Target, a pyridoxamine 5'-phosphate oxidase N-terminal domain-containing protein from Candidatus Cloacimonadota: MARVHESALQAEALSWIRQNQYSYLATLDKKQPRVRPIVLFSYNDAYWFITFSGDSKIQQIASNRQVEVCIPLHQDGQTGYIRLTGTASIVNNNNDKAEAAEQCYFFDEYFNGYDDPDFALISFDPSDVEFLRPGENFSQSFTLKRY

Starting minibinder, 72 residues: SEDEKNKLTDAQVDRIARKALANPNDTIEQQLQKLIDAFERLIHLPDDPDMQAKLRKMVATLKEQLEEVKGQ

Co-folded model of the target and the binder:
């Protein structure tokens, strides 16, 4: 298997992530793994998702920040995926919530401003990537580099 | 129960539908597309499998209605 330069591999993976916001989030409920869909979005070189206050995944993240996001990939009838291992945090800072509400293009469809009591914001900080390009037999893994 | 306390309600879904349909100048085709888009995304926001299943059925019905409107 030919090794691709890590900076080029990272750039490709990030491009797929931006194009494929529908993903699945794994959390721990004590020792029980839980998985559900999320909509992952990005701005300012960071990742986020929004949900409704009181949602069960919020309590799970508050108790254990360790999460994984899996993004299914499809191209020309072939499948792949990106797995992102990292941490998640509940965002309580009003300035961060206000900016996320401005940057999230679908925010106004669900909430009445960043201070809507139904609005919950979660940040996701990925550290490690497993990338299976659609149609390939073997994945490649690398640590995300931030400069 | 805590499970019922934190679930997405029918009232919240109705509010989201009204927001999607807020522009009185939209055609019926535009209204259906906006509702489909909002509900498809909504499936991914709460961790509520029963509501997700209901939303998927609603989206499928809306897509059938959109195809009927396009075929007229």
């Amino acid at each position: 298997m030919a090794r691709v330069h890590e900076s080029a591999l990272q750039a490709e993976a990030l491009s797929w992530i931006r194009q494929n916001q529908y993903s699945y989030l794994a959390t721990l409920d004590k020792k029980q793994p839980r998985v559900r869909p999320i909509v992952l979005f990005s701005y300012n070189d960071a990742y986020w998702f929004i949900t409704f206050s009181g949602d069960s995944k919020i309590q799970q993240i508050a108790s254990n920040r360790q999460v994984e996001v899996c993004i299914p990939l499809h191209q020309d009838g072939q499948t792949g995926y990106i797995r992102l291992t990292g941490t998640a945090s509940i965002v309580n800072n009003n300035n961060d919530k206000a900016e996320a509400a401005e940057q999230c293009y679908f925010f106004d469809e669900y909430f009445n401003g960043y201070d809507d009591p139904d609005f919950a914001l979660i940040s996701f900080d990925p550290s490690d990537v497993e990338f299976l390009r659609p149609g390939e037999n073997f994945s490649q893994s690398f640590t995300l580099k931030r400069y | 129960s805590e499970d019922e306390k934190n679930k997405l309600t029918d009232a919240q879904v109705d509010r989201i539908a009204r927001k999607a349909l807020a522009n009185p100048n939209d055609t019926i085709e535009q209204q259906l597309q906006k509702l489909i888009d909002a509900f498809e995304r909504l499936i991914h926001l709460p961790d509520d499998p029963d509501m997700q299943a209901k939303l998927r059925k609603m989206v499928a019905t809306l897509k059938e209605q959109l195809e009927e409107v396009k075929g007229q």

The site on the target combined strand residues (Tyr22, Arg36 to Val39, Ile50 to Phe52), the polar stretch Ser53 to Lys57, and a helix-and-loop region between Tyr105 and Asp118. The binder laid its second helix across target Tyr110, Phe52 and Val39, with its first helix near target Asn112 and Asp118. All structures and binding outcomes here were computational estimates, and none was measured. Each variant carried mutations in the binder and was compared with the parent sequence, meaning the best design up to that point.

The predicted effect of E40L+L45Q on binding was strongly negative. Binder Leu45 had rested against target Val39, Phe52 and Tyr110, whereas Glu40 only grazed target Tyr22. The variant could not be placed reliably on the target. A polar amide in that hydrophobic patch was the likelier cause, although the two mutations were not separated.

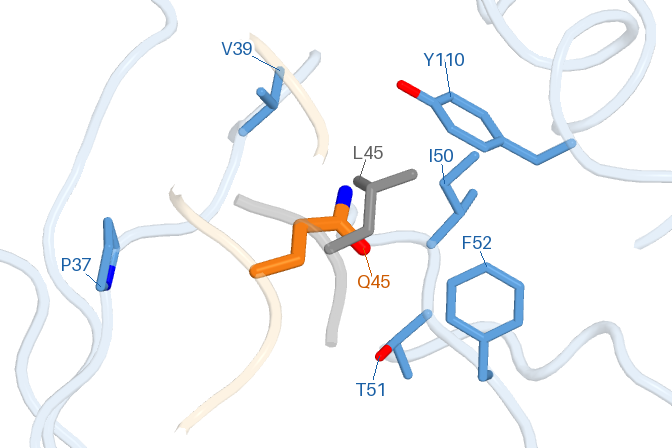
Binder L45Q near target Val39, Phe52 and Tyr110, with the old side chain gray, the new one orange and target residues blue. Dashes in these pictures mark polar contacts in a single prediction; the text goes by what most predictions agree on, which may be fewer bonds.

Variant A38V+H44Y gave a predicted affinity gain. Binder Val38 kept the backbone hydrogen bond to target Tyr110 and added packing against that residue and Glu109. Binder Tyr44 covered target Tyr22 and Pro37 to Val39, as histidine had, and added a backbone-to-backbone hydrogen bond with Val39. Either larger side chain could have improved the fit. This became the parent sequence.

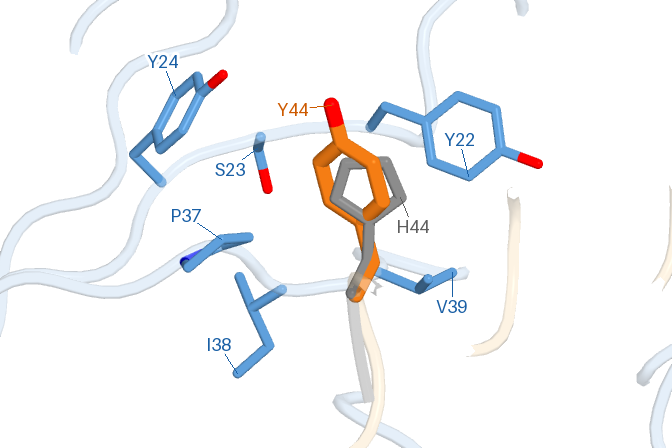
Binder H44Y beside target Tyr22, Pro37, Ile38 and Val39.

Placed in the parent sequence, Y44I+L45Y+Q52M seemed highly unfavorable to modelled binding. No dependable complex emerged. Binder Gln52 had scarcely reached target Pro37, so suspicion fell on the other changes: isoleucine removed the ring lying along target Pro37 to Val39, and tyrosine may have been too bulky for the leucine's space beside target Phe52.

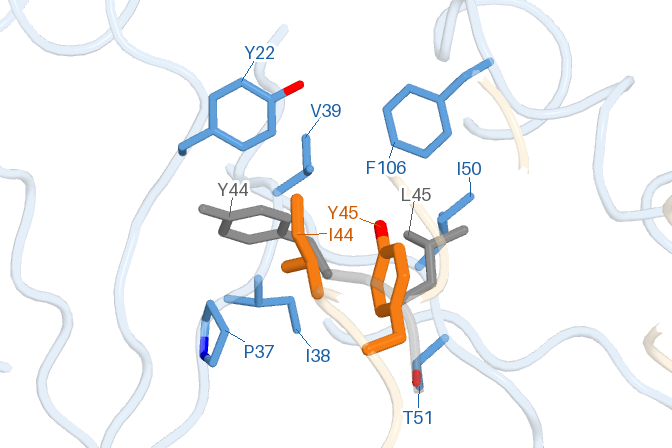
Binder Y44I and L45Y among target Tyr22, Val39, Ile50 and Phe106.

With N6G+Y44E, the binder was predicted to grip the target better. Binder Asn6 had only brushed target Gly54, while Gly6 formed backbone hydrogen bonds with target Ser53, Gly54 and Asp118. Glycine's flexibility may have let the loop settle closer. Binder Glu44 gave up the contacts with target Ile38 and Val39 but hydrogen-bonded to Tyr22, and binder Asp47 gained a salt bridge to target Lys57. Both mutations were carried forward, with the credit unresolved.

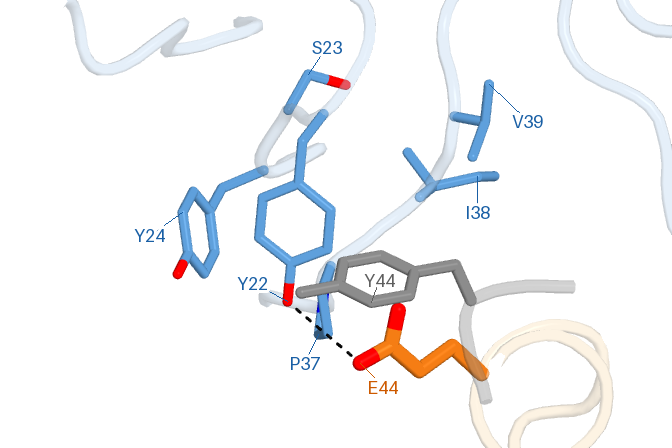
Binder Y44E beside target Tyr22, Pro37 and Val39.

The prediction for L45R+D47R was sharply affinity-reducing. In the parent sequence, binder Leu45 sat against target Ile50, Phe52 and Tyr110, and binder Asp47 formed salt bridges with target Arg36 and Lys57. The variant had no trustworthy bound arrangement. One arginine plausibly buried a charge among hydrophobic groups, while the other turned attraction into repulsion.

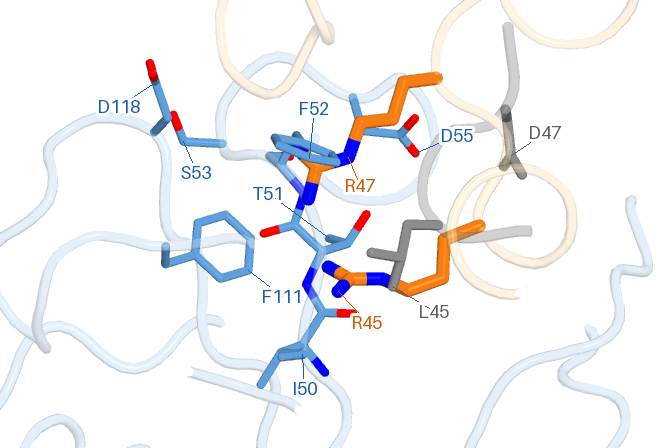
Binder L45R and D47R overlaid on the parent pose, near target Ile50, Phe52 and Asp55.

The computed effect of K7Q+L8E+I16Y was strongly negative. Binder Lys7, Leu8 and Ile16 had touched target Gly54, Phe52 and Tyr110, respectively, and their replacements could not be located with confidence. A carboxylate against the phenylalanine ring, or crowding between two tyrosines, could each have accounted for the loss.

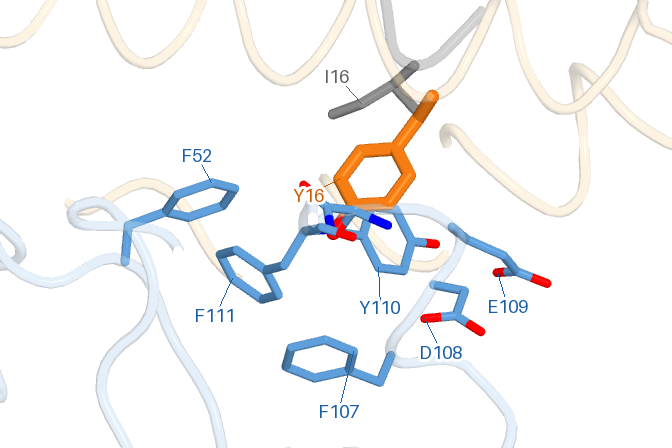
Binder I16Y overlaid on the parent pose, near target Phe52, Glu109 and Tyr110.

Variant Q12N+L42I+D47A gave a large predicted affinity loss, and its binding geometry was uncertain. Alanine removed the carboxylate that had paired with target Arg36 and Lys57. The shorter asparagine might also have fallen short of target Asp118, and isoleucine reshaped a side chain that had fitted against target Phe52 and Tyr110.

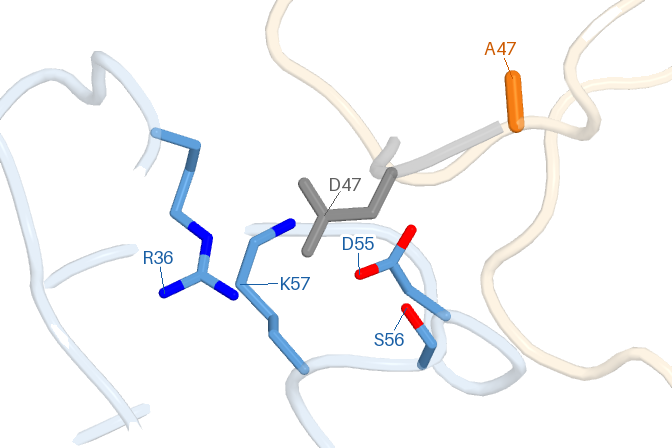
Binder D47A overlaid on the parent pose, with target Arg36, Asp55, Ser56 and Lys57.

In the parent sequence, G6I+R15E appeared very unfavorable to predicted binding. The model offered no reliable complex. A bulky, branched residue may have disturbed the loop backbone that bonded to target Ser53 and Gly54. Binder Arg15 had hydrogen-bonded to target Asn112 and the Tyr110 backbone, and glutamate reversed its charge near an already acidic surface.

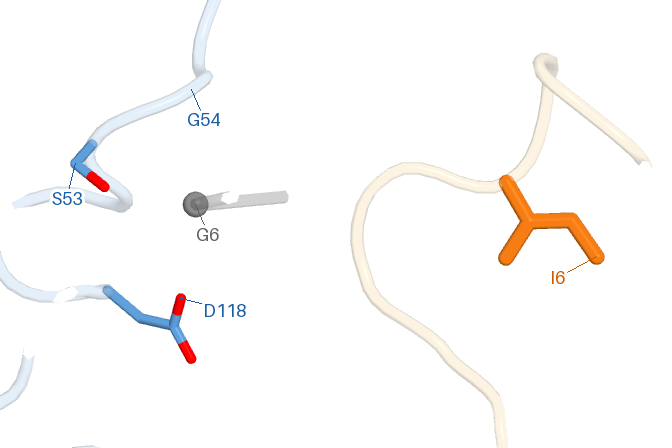
Binder G6I overlaid on the parent pose, with target Ser53, Gly54 and Asp118.

With R15V+V38Y+L45K, the binder was expected to grip the target far worse. Its placement was unresolved, but the old contacts suggested several problems. Valine could not supply the side-chain hydrogen bonds of binder Arg15, tyrosine added bulk against target Glu109 and Tyr110, and lysine brought a charge to the hydrophobic patch at target Ile50 and Phe52.

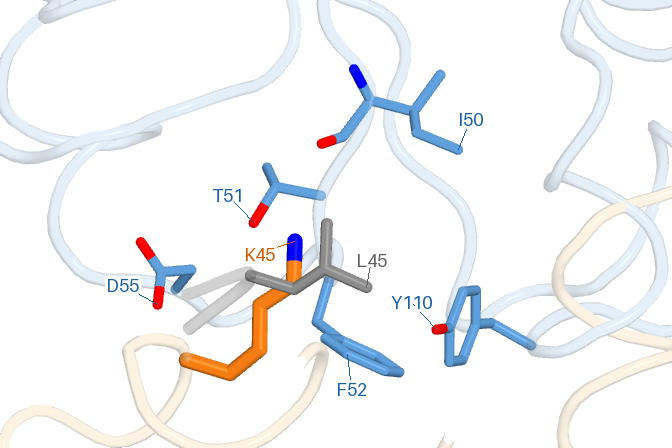
Binder L45K overlaid on the parent pose, near target Ile50, Phe52 and Tyr110.

I16Y+L45I was annotated as strongly affinity-reducing in the prediction. Binder Ile16 and Leu45 had both leaned on target Tyr110, and no credible bound structure remained. I16Y was the more drastic substitution and had appeared in an earlier losing variant, which suggested crowding at that ring without isolating the cause.

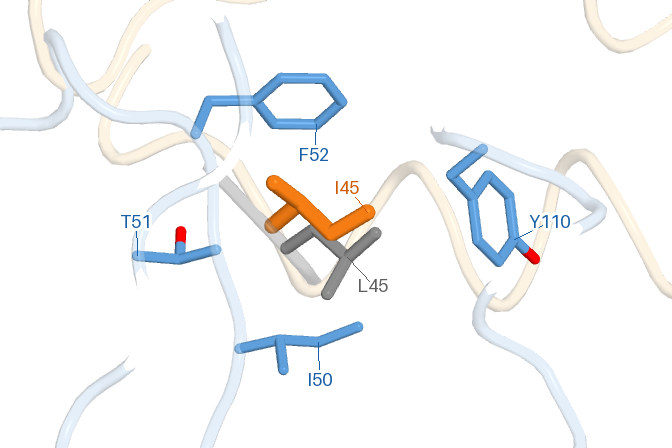
Binder L45I overlaid on the parent pose, with target Ile50, Thr51, Phe52 and Tyr110.

The modelled effect of L45Y+P46T+D47Y on binding was heavily negative. Binder Leu45 and Pro46 had both contacted target Phe52, next to the salt bridges made by binder Asp47. The new contacts were too uncertain to interpret, but two large rings and a missing negative charge could well have disrupted this short segment.

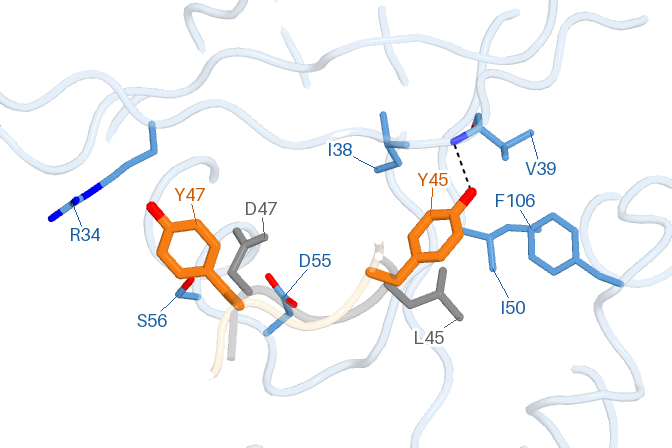
Binder L45Y and D47Y among target Val39, Ile50, Asp55 and Phe106.

Variant Q12K+E44H+L45I gave a large predicted affinity gain. Binder Lys12 replaced a hydrogen bond to target Asp118 with a salt bridge, and binder His44 recovered ring contact with target Ile38 and Val39. Binder Ile45 traded packing against target Ile50 for Thr51, while keeping Phe52, Tyr110 and its backbone hydrogen bonds. Charge pairing and broader packing may both have contributed. Isoleucine was evidently acceptable at position 45 here, pointing further toward I16Y as the earlier problem. All three mutations entered the parent sequence.

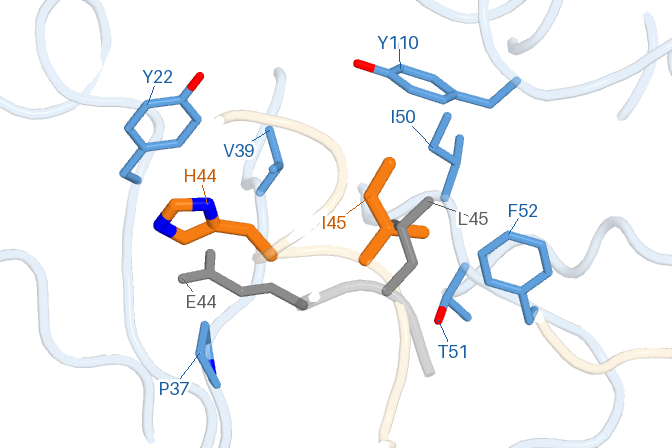
Binder E44H and L45I with target Tyr22, Pro37, Thr51, Phe52 and Tyr110.

Added to this parent sequence, L8K+L42I seemed highly unfavorable to computed binding. Both binder leucines had lain against target Phe52, with Leu42 also meeting target Tyr110, and the variant found no well-defined position. Charge beside the phenylalanine, or branching closer to the helix backbone at binder position 42, may have spoiled this cluster.

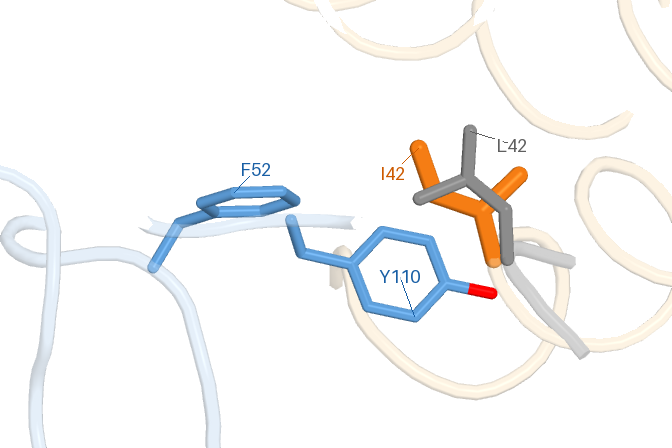
Binder L42I beside target Phe52 and Tyr110.

With G6T+R15Y, the binder was predicted to hold the target far more weakly. Binder Thr6 still hydrogen-bonded to target Ser53, Gly54 and Asp118. Binder Tyr15 contacted and hydrogen-bonded to target Asn112, which Arg15 hardly reached in this parent sequence. The contacts did not explain the loss.

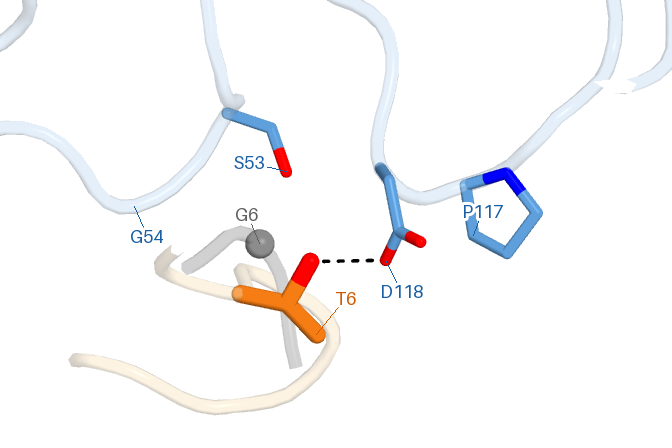
Binder G6T with target Ser53, Gly54, Pro117 and Asp118.

The prediction for D37N+P46T was roughly affinity-neutral. Binder residue 37 stayed at the fringe of target Tyr110 as either aspartate or asparagine, and binder Thr46 preserved proline's contact with target Phe52. That contact apparently did not require the proline ring. Neither mutation was carried forward.

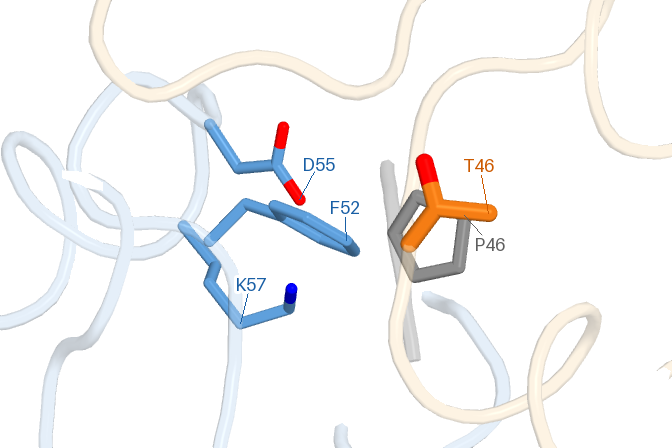
Binder P46T with target Phe52, Asp55 and Lys57.

The predicted effect of G6A+L8F+R41Y was strongly negative. Binder Arg41 had lain against target Tyr22, Phe106 and Tyr110, hydrogen-bonded to Tyr105 and Tyr110, and formed a salt bridge with Glu109. Tyrosine could not reproduce that charge pairing. No reliable complex was obtained, and added bulk at binder positions 6 and 8 could also have mattered.

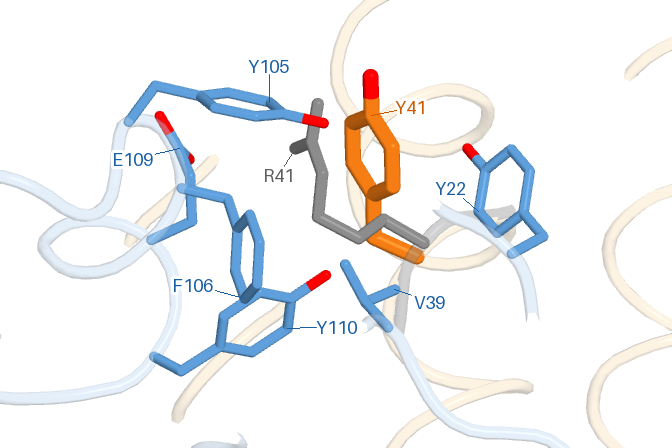
Binder R41Y among target Tyr22, Tyr105, Phe106, Glu109 and Tyr110.

The best design overall was the Q12K+E44H+L45I variant. It differed from the start by N6G+Q12K+A38V+L45I, position 44 having returned to histidine. Its interface was confidently modelled, and its predicted binding was far better than the start's.

Final sequence: SEDEKGKLTDAKVDRIARKALANPNDTIEQQLQKLIDVFERLIHIPDDPDMQAKLRKMVATLKEQLEEVKGQ

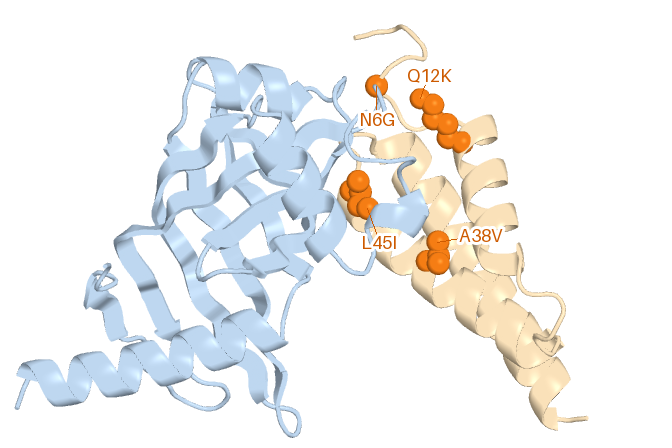
The whole final complex, with the target pale blue, the binder pale orange and side chains that differ from the start as orange spheres.

Taken together, the predictions favored aliphatic side chains around target Phe52 and Tyr110, supplied by binder Leu8, Ile16, Val38, Leu42 and isoleucine or leucine at 45. Around that core they favored complementary charges: binder Lys12 for target Asp118, binder Arg41 for target Glu109, and binder Asp47 for target Arg36. Glycine at binder position 6 suited backbone bonding to target Ser53 and Gly54. Binder position 44 was more permissive, since histidine, tyrosine and glutamate each appeared in an improved variant, and positions 37 and 46 tolerated modest changes.

The predictions disfavored variants with polar, charged or aromatic residues at binder position 45, charged or aromatic residues at 8, tyrosine at 16 or 38, or isoleucine at 42, as well as those replacing binder Gly6, Arg15, Arg41 or Asp47. Because every variant combined mutations, these preferences for single positions remained inferences.